# A minibinder against Rhodobacterales acylphosphatase

The starting design was an 85-residue minibinder that sat with its second helix and the preceding loop against acylphosphatase from Rhodobacterales. All structures and outcomes here were predicted by computation, and none was measured.

Target sequence: MLRPMAVRTIISGRVQGVGFRAFTRDAARSRDLRGWVRNRDDGTVEAHVEGPDREIESLLTELGRGPTFGSVSSVETEDVDDTGATGFEIRR

Starting design: ENSENYDPEKHKELEKKFKELFKLYKELKEVSGDPNDEEVEVLVYELQKLKKRQLEGASAEEQKELLKELEETRKKFKEAIKRRR

Predicted starting complex, target first:
Amino acid sequence: MLRPMAVRTIISGRVQGVGFRAFTRDAARSRDLRGWVRNRDDGTVEAHVEGPDREIESLLTELGRGPTFGSVSSVETEDVDDTGATGFEIRR
Amino acid sequence: ENSENYDPEKHKELEKKFKELFKLYKELKEVSGDPNDEEVEVLVYELQKLKKRQLEGASAEEQKELLKELEETRKKFKEAIKRRR
């Protein structure tokens, strides 16, 4: 079995300035997922998420629905290496 | 069927309060001017959680609690705006 994997995701849409990073952090923490989320200069949101595949899939589904105020137009994902993150934080 | 689904008068009051808060949210974003402003991020998320609770069918008792929390959130938005002007 391969080492536990992580996912890098880029979320597009009306996702900055609408509480999306706080929404993502709360959703990730409730699933005991680890990593971080940040705004990108191109208007997208980037997240790095480490944990069980089932919980990552659950998180990504919720992110695609989006928070009440924003709207998500796409969620792009890429498997990446687990970095040993502890907790889940908003970054700059 | 839940006969305590919501109180129509409290619903009207909640809608008015959310409308006022949405105006404050827009004002706060404008005066902040920083999409990375974490205080704005947290306050906007708080407002969204309150709205989600209303949309999920708040009972009359939950509507009362929402009105109280909305007032507290309104004060936070106003203070955040004041600090940035």
């Amino acid at each position: 079995m391969l080492r536990p994997m992580a996912v890098r995701t880029i979320i597009s849409g009306r996702v900055q300035g609408v509480g999306f990073r706080a929404f993502t952090r709360d959703a990730a923490r409730s699933r005991d997922l680890r990593g971080w989320v940040r705004n990108r200069d191109d208007g997208t949101v980037e997240a790095h998420v480490e944990g069980p595949d089932r919980e990552i899939e659950s998180l990504l589904t919720e992110l695609g629905r989006g928070p009440t105020f924003g709207s998500v137009s796409s969620v792009e994902t890429e498997d990446v290496d687990d970095t040993g993150a502890t907790g889940f934080e908003i970054r700059r | 069927e839940n006969s305590e689904n919501y109180d129509p008068e409290k619903h009207k009051e909640l809608e008015k309060k959310f409308k006022e808060l949405f105006k404050l949210y827009k004002e706060l974003k404008e005066v902040s001017g920083d999409p990375n402003d974490e205080e704005v991020e947290v306050l906007v998320y708080e407002l969204q959680k309150l709205k989600k609770r209303q949309l999920e069918g708040a009972s009359a008792e939950e509507q009362k609690e929402l009105l109280k929390e909305l007032e507290e959130t309104r004060k936070k938005f106003k203070e955040a705006i004041k600090r940035r002007r």

On binder helix 2, E41 met target residues G19 to A22, Y45 lay along the target helix, and V44, L47, Q48 and K51 gathered around the target loop bearing T68 and F69. Binder loop residues D34 to N36 reached target R21, N39 and R92. Below, target residues are always identified as such, and all others belong to the binder.

## The two helices and their connecting loop

Round 1 introduced F22V/Y25M in helix 1. F22 had no lasting contact with the target, while Y25 hydrogen-bonded to the backbone of target G17. The variant was a better predicted binder and became the current lead. V22 made no stable contact either, but M25 took over from V44 against target F69. K29 picked up the bond to target G17, and E38 met target I90. Methionine may suit the aromatic ring, although neither substitution was tested alone.

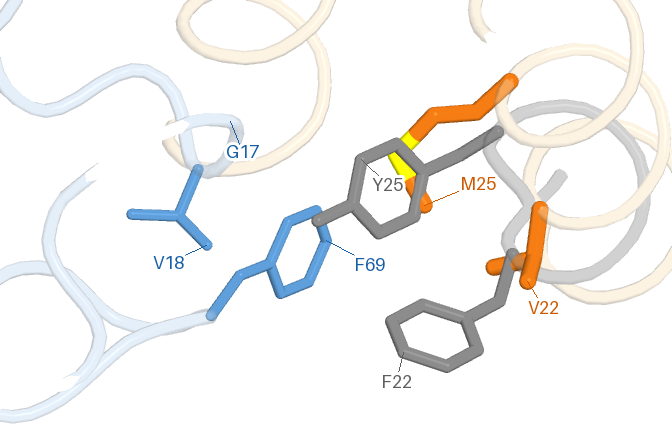
F22V/Y25M near target G17, V18 and F69, with old side chains in gray, new ones in orange and target residues in blue. Only one of the repeated predictions is pictured each time, with dashes for its possible hydrogen bonds; the description keeps to bonds found in a majority of the models.

Round 2 tested E41S/Y45T. E41 had formed a salt bridge with target R21 and hydrogen bonds to the target backbone at F20, R21 and A22. Y45 had covered target A22, F23 and D26, hydrogen-bonding to the aspartate. The result was a large predicted loss, and the pair was dropped. The binder could not be placed reliably, so its new contacts were unknown. Shortening both side chains probably removed too much of its hold on the target helix.

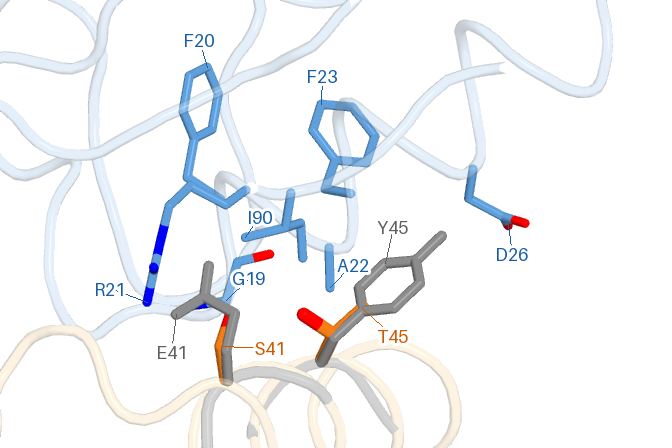
E41S/Y45T laid onto the earlier design's pose, beside target R21, A22, F23 and D26.

In round 3, D34W replaced the loop aspartate that paired with target R92. Predicted binding was much weaker, so D34 stayed. The tryptophan leaned on target G17 instead, apparently a poor exchange for the salt bridge.

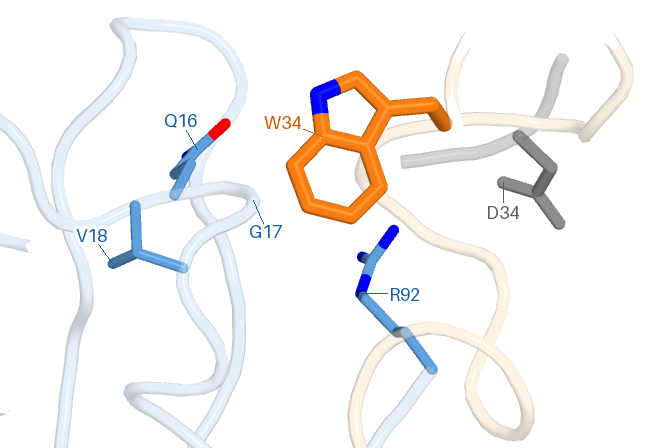
D34W with target Q16, G17, V18 and R92.

Round 4 made E41D, shortening the acid that engaged target R21 and the neighboring backbone. This was computed to be favorable and was carried forward. D41 kept the salt bridge and hydrogen-bonded to the target backbone at G19, R21 and A22, while the N36 backbone gained a bond to target R21. Exposed amides at the start of a helix suit a carboxylate, and the shorter side chain may have seated it better.

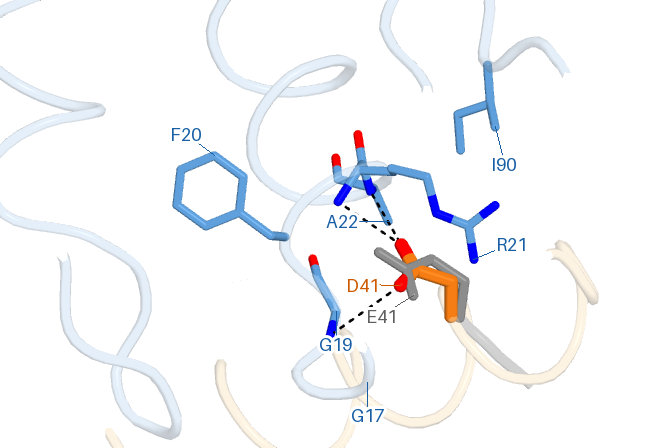
E41D beside target G19, F20, R21 and A22.

Round 5 turned to Q48S. The glutamine had rested on target T68 and F69 and hydrogen-bonded to their backbone and that of target V18. The substitution gave a predicted gain and joined the current lead. S48 still touched target F69 and bonded to target T68 through its own backbone. The contacts did not explain the gain, though a small residue may fit more easily against this loop.

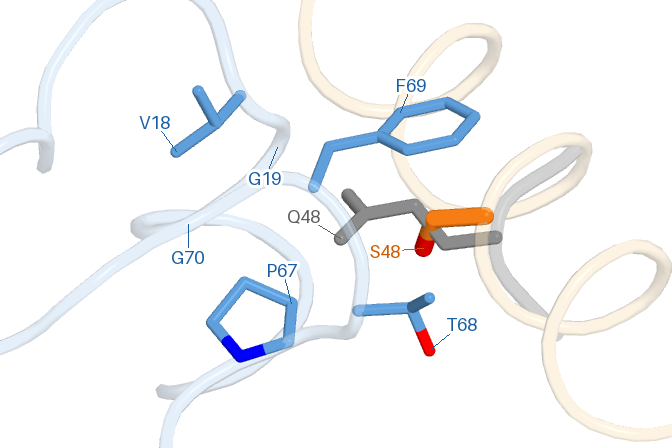
Q48S with target V18, P67, T68 and F69.

## The binder loop and the start of helix 2

Round 6 tried D37Q at a loop position that only grazed target R21. The variant was a poorer predicted binder and was set aside. Q37 was just as peripheral. N36 gained a bond to target N39, but the D34 salt bridge and the P35 backbone bonds to target R21 and N39 disappeared. D37 may therefore have helped shape the loop.

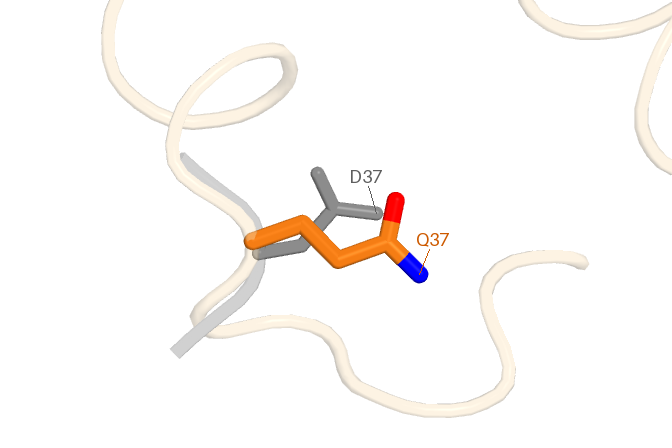
D37Q in the binder loop, with no target residue near enough to be drawn.

In round 7, V44I enlarged a side chain lying against target V18, G19 and F69 in the current lead. Predicted binding was essentially unchanged, and valine was retained. Isoleucine touched the same residues, suggesting room for an extra methyl group but no use for it.

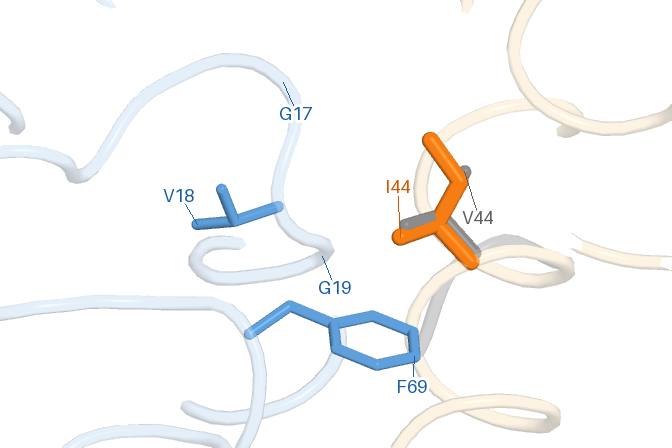
V44I facing target G17, V18, G19 and F69.

Round 8 combined N36D/S48P. The backbones of N36 and S48 had bonded to target R21 and T68, respectively. The pair was expected to reduce affinity sharply and was rejected. D36 kept its backbone bond and added one to target N39. P48 touched target T68 and F69 without the hydrogen bond, and K51 lost contact with target F69. Proline could have distorted helix 2, but its effect could not be separated from that of the new loop charge.

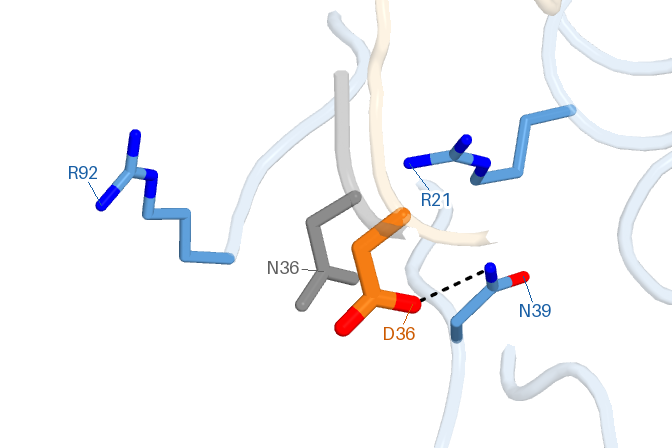
N36D with target R21, N39 and R92.

Round 9 examined D37L, again replacing the aspartate at the fringe of target R21. It was computed to be unfavorable, and D37 remained. Leucine only brushed that arginine. N36 again gained a bond to target N39, while P35 lost its bond to that residue and D34 lost its salt bridge. Similar disruption from a polar and a nonpolar replacement suggested that the aspartate supported its neighbors.

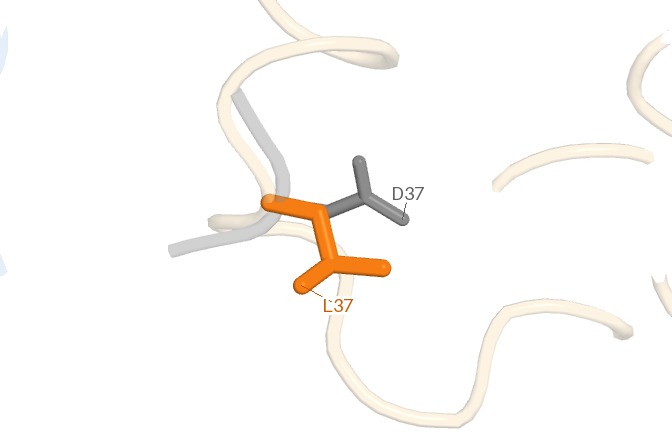
D37L in the binder loop, with no target residue within drawing range.

Round 10 paired D41Q/Q54F. D41 had held target R21 and the backbone around it, whereas Q54 had no persistent target contact. A large predicted loss followed, and neither was kept. Q41 lay against target R21 without the salt bridge or backbone bonds, and F54 found no stable partner. N36 traded its backbone bond to target R21 for a side-chain bond, P35 let go of target N39, and E38 left target I90. Removal of the carboxylate was the likelier cause, though it was not isolated.

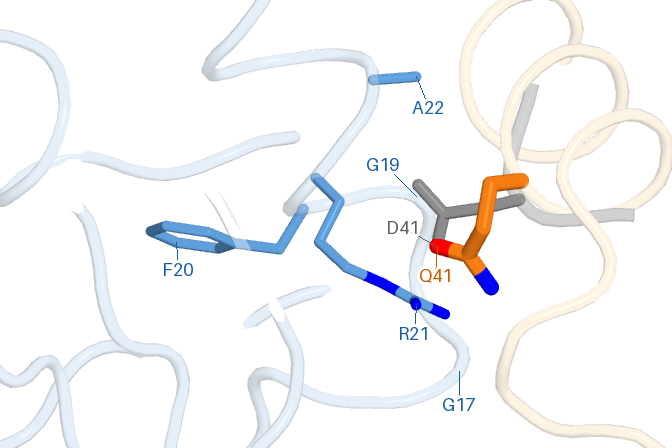
D41Q beside target G19, F20, R21 and A22.

In round 11, E38I replaced a glutamate that formed a salt bridge with target R25 and touched target I90. The change was computed to be neutral and was not adopted. I38 kept only the contact with target I90, and N36 gained a bond to target N39. This salt bridge appeared dispensable, perhaps because water competed for it.

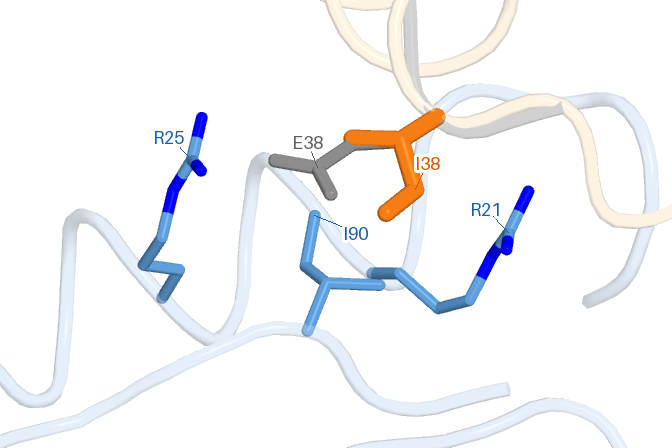
E38I with target R21, R25 and I90.

Round 12 made P35K, where the proline backbone had bonded to target R21 and N39. Predicted affinity stayed about level, leaving the current lead in place. Lysine made the same bonds, as might be expected of main-chain interactions.

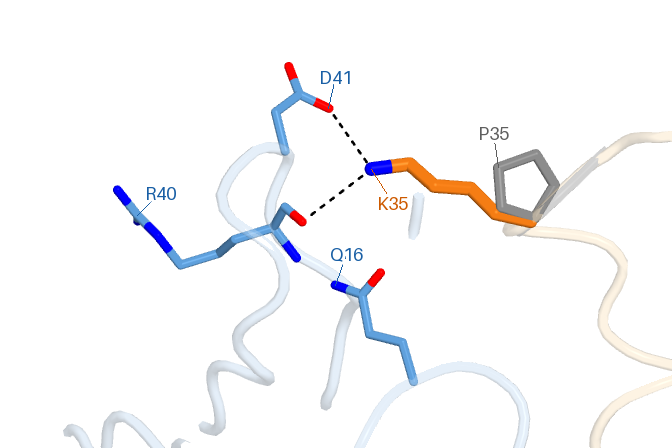
P35K near target residues Q16, R40 and D41.

## Helix 2 at the target's T68 and F69

Round 13 tested K51R on a lysine that rested against target T68 and F69. The variant was a comparable predicted binder, so K51 stayed. Arginine touched only target F69, suggesting that either long, basic side chain could serve at this edge.

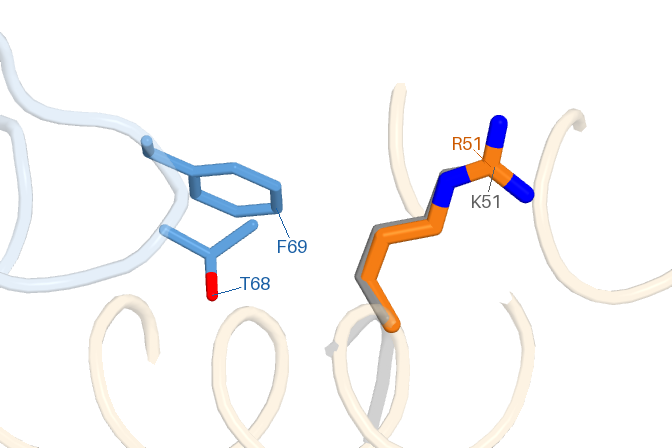
K51R beside target T68 and F69.

Round 14 brought in K49S/K52T. K49 had no regular partner, and K52 only skimmed target T68. There was no clear predicted gain or loss, and both lysines were retained. S49 remained unengaged, while T52 hydrogen-bonded to target T68 and the S48 backbone stopped doing so. One bond may simply have replaced the other.

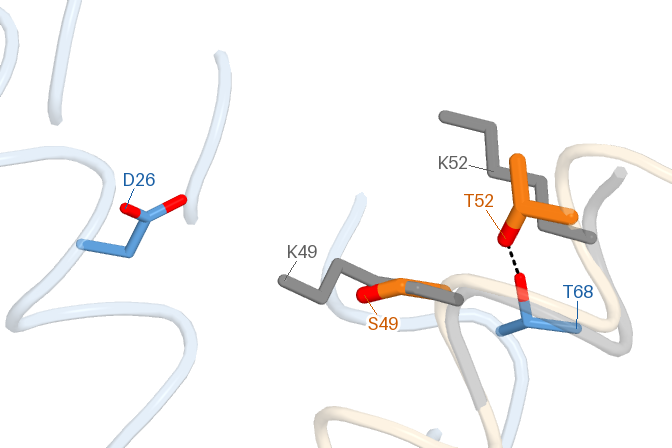
K49S/K52T with target D26 and T68.

In round 15, L47F put an aromatic ring where leucine had met target F69. Expected affinity hardly moved, and L47 was kept. Phenylalanine contacted the same residue, so ordinary hydrophobic contact seemed sufficient.

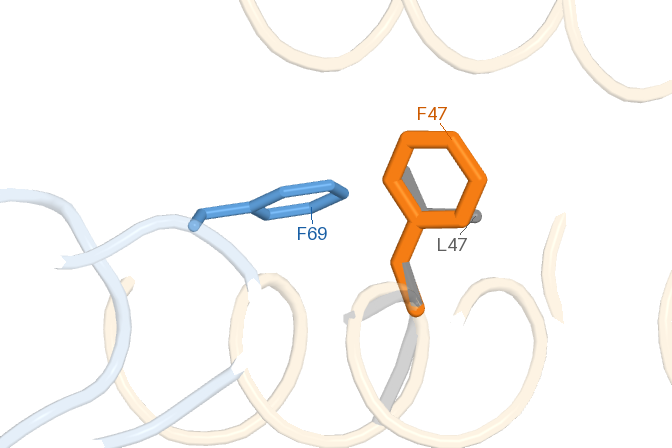
L47F next to target F69.

Round 16 applied S48Q/K49N. S48 had touched target F69 and bonded to target T68, while K49 lacked a consistent contact. Predicted binding was weaker, and the pair was discarded. Q48 recovered its bonds to the target backbone at V18, T68 and F69, N49 engaged nothing steadily, and Y45 lost contact with target G19. Together with round 5, this pointed to the glutamine, though an effect of K49N could not be excluded.

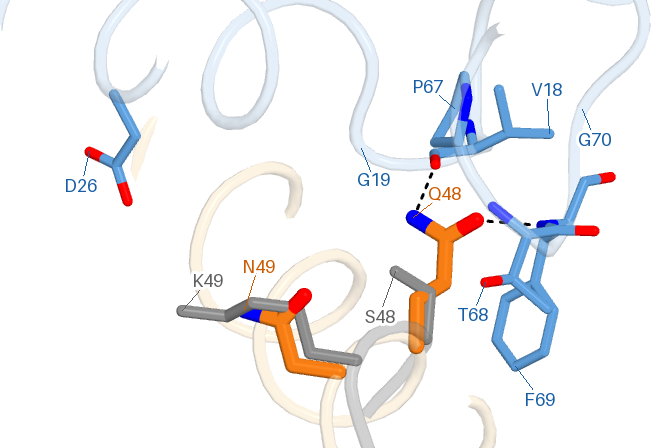
S48Q/K49N with target V18, G19, T68 and F69.

## The flanks at the target's R92 and G17

Round 17 used D34V to replace the salt-bridge partner of target R92. This was expected to reduce affinity and was not taken up. Valine had no settled contact, and P35 lost its bonds to target R21 and N39, although N36 gained one to the latter. As with tryptophan, losing the charge pair probably loosened the loop's hold.

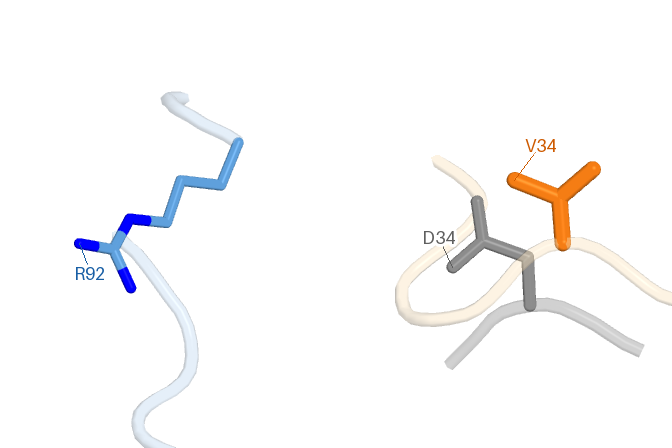
D34V with target R92.

Round 18 tried K29L in helix 1, where lysine had touched target G17 and hydrogen-bonded to its backbone. Predicted binding was about the same, and K29 remained. Leucine scarcely reached the glycine, implying that the bond contributed little.

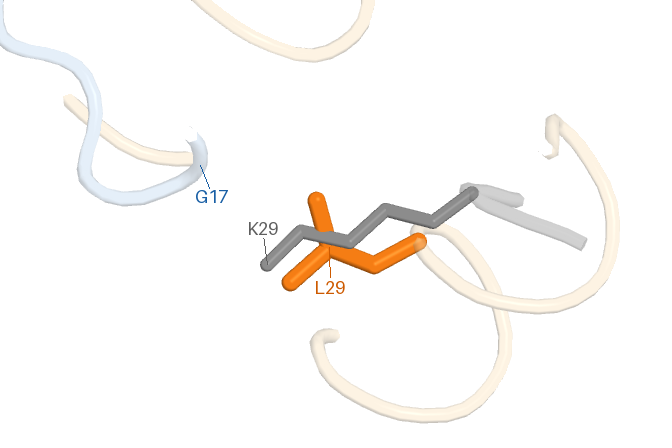
K29L near target G17.

## The whole interface

The best design was the current lead from round 5, carrying F22V/Y25M/E41D/Q48S. It was a far better predicted binder than the start, and its interface was modelled with confidence.

Final design: ENSENYDPEKHKELEKKFKELVKLMKELKEVSGDPNDEEVDVLVYELSKLKKRQLEGASAEEQKELLKELEETRKKFKEAIKRRR

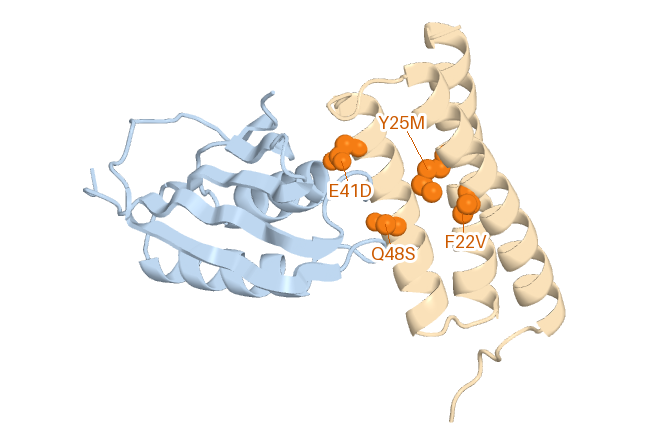
The final complex, with the target in pale blue, the binder in pale orange and side chains that differ from the start as orange spheres.

The predictions favored a carboxylate at binder position 41, aspartate over glutamate, to meet target R21 and the start of its helix. They also favored aspartates in the loop, D34 to pair with target R92 and D37 apparently to support the neighboring backbone bonds. Around target F69, they preferred a small serine at 48 amid nonpolar side chains at 44 and 47, with M25 favored as part of a pair with V22. Y45 covered the target helix broadly, though it was never varied alone.

The substitutions tried at 29, 35, 38, 44, 47 and 51, and K49S/K52T, made little predicted difference. The predictions argued against uncharged replacements at 34 or 37 and glutamine at 48. With the caveat that they came from paired substitutions, they also argued against removing the charge at 41, shrinking Y45 or placing proline at 48.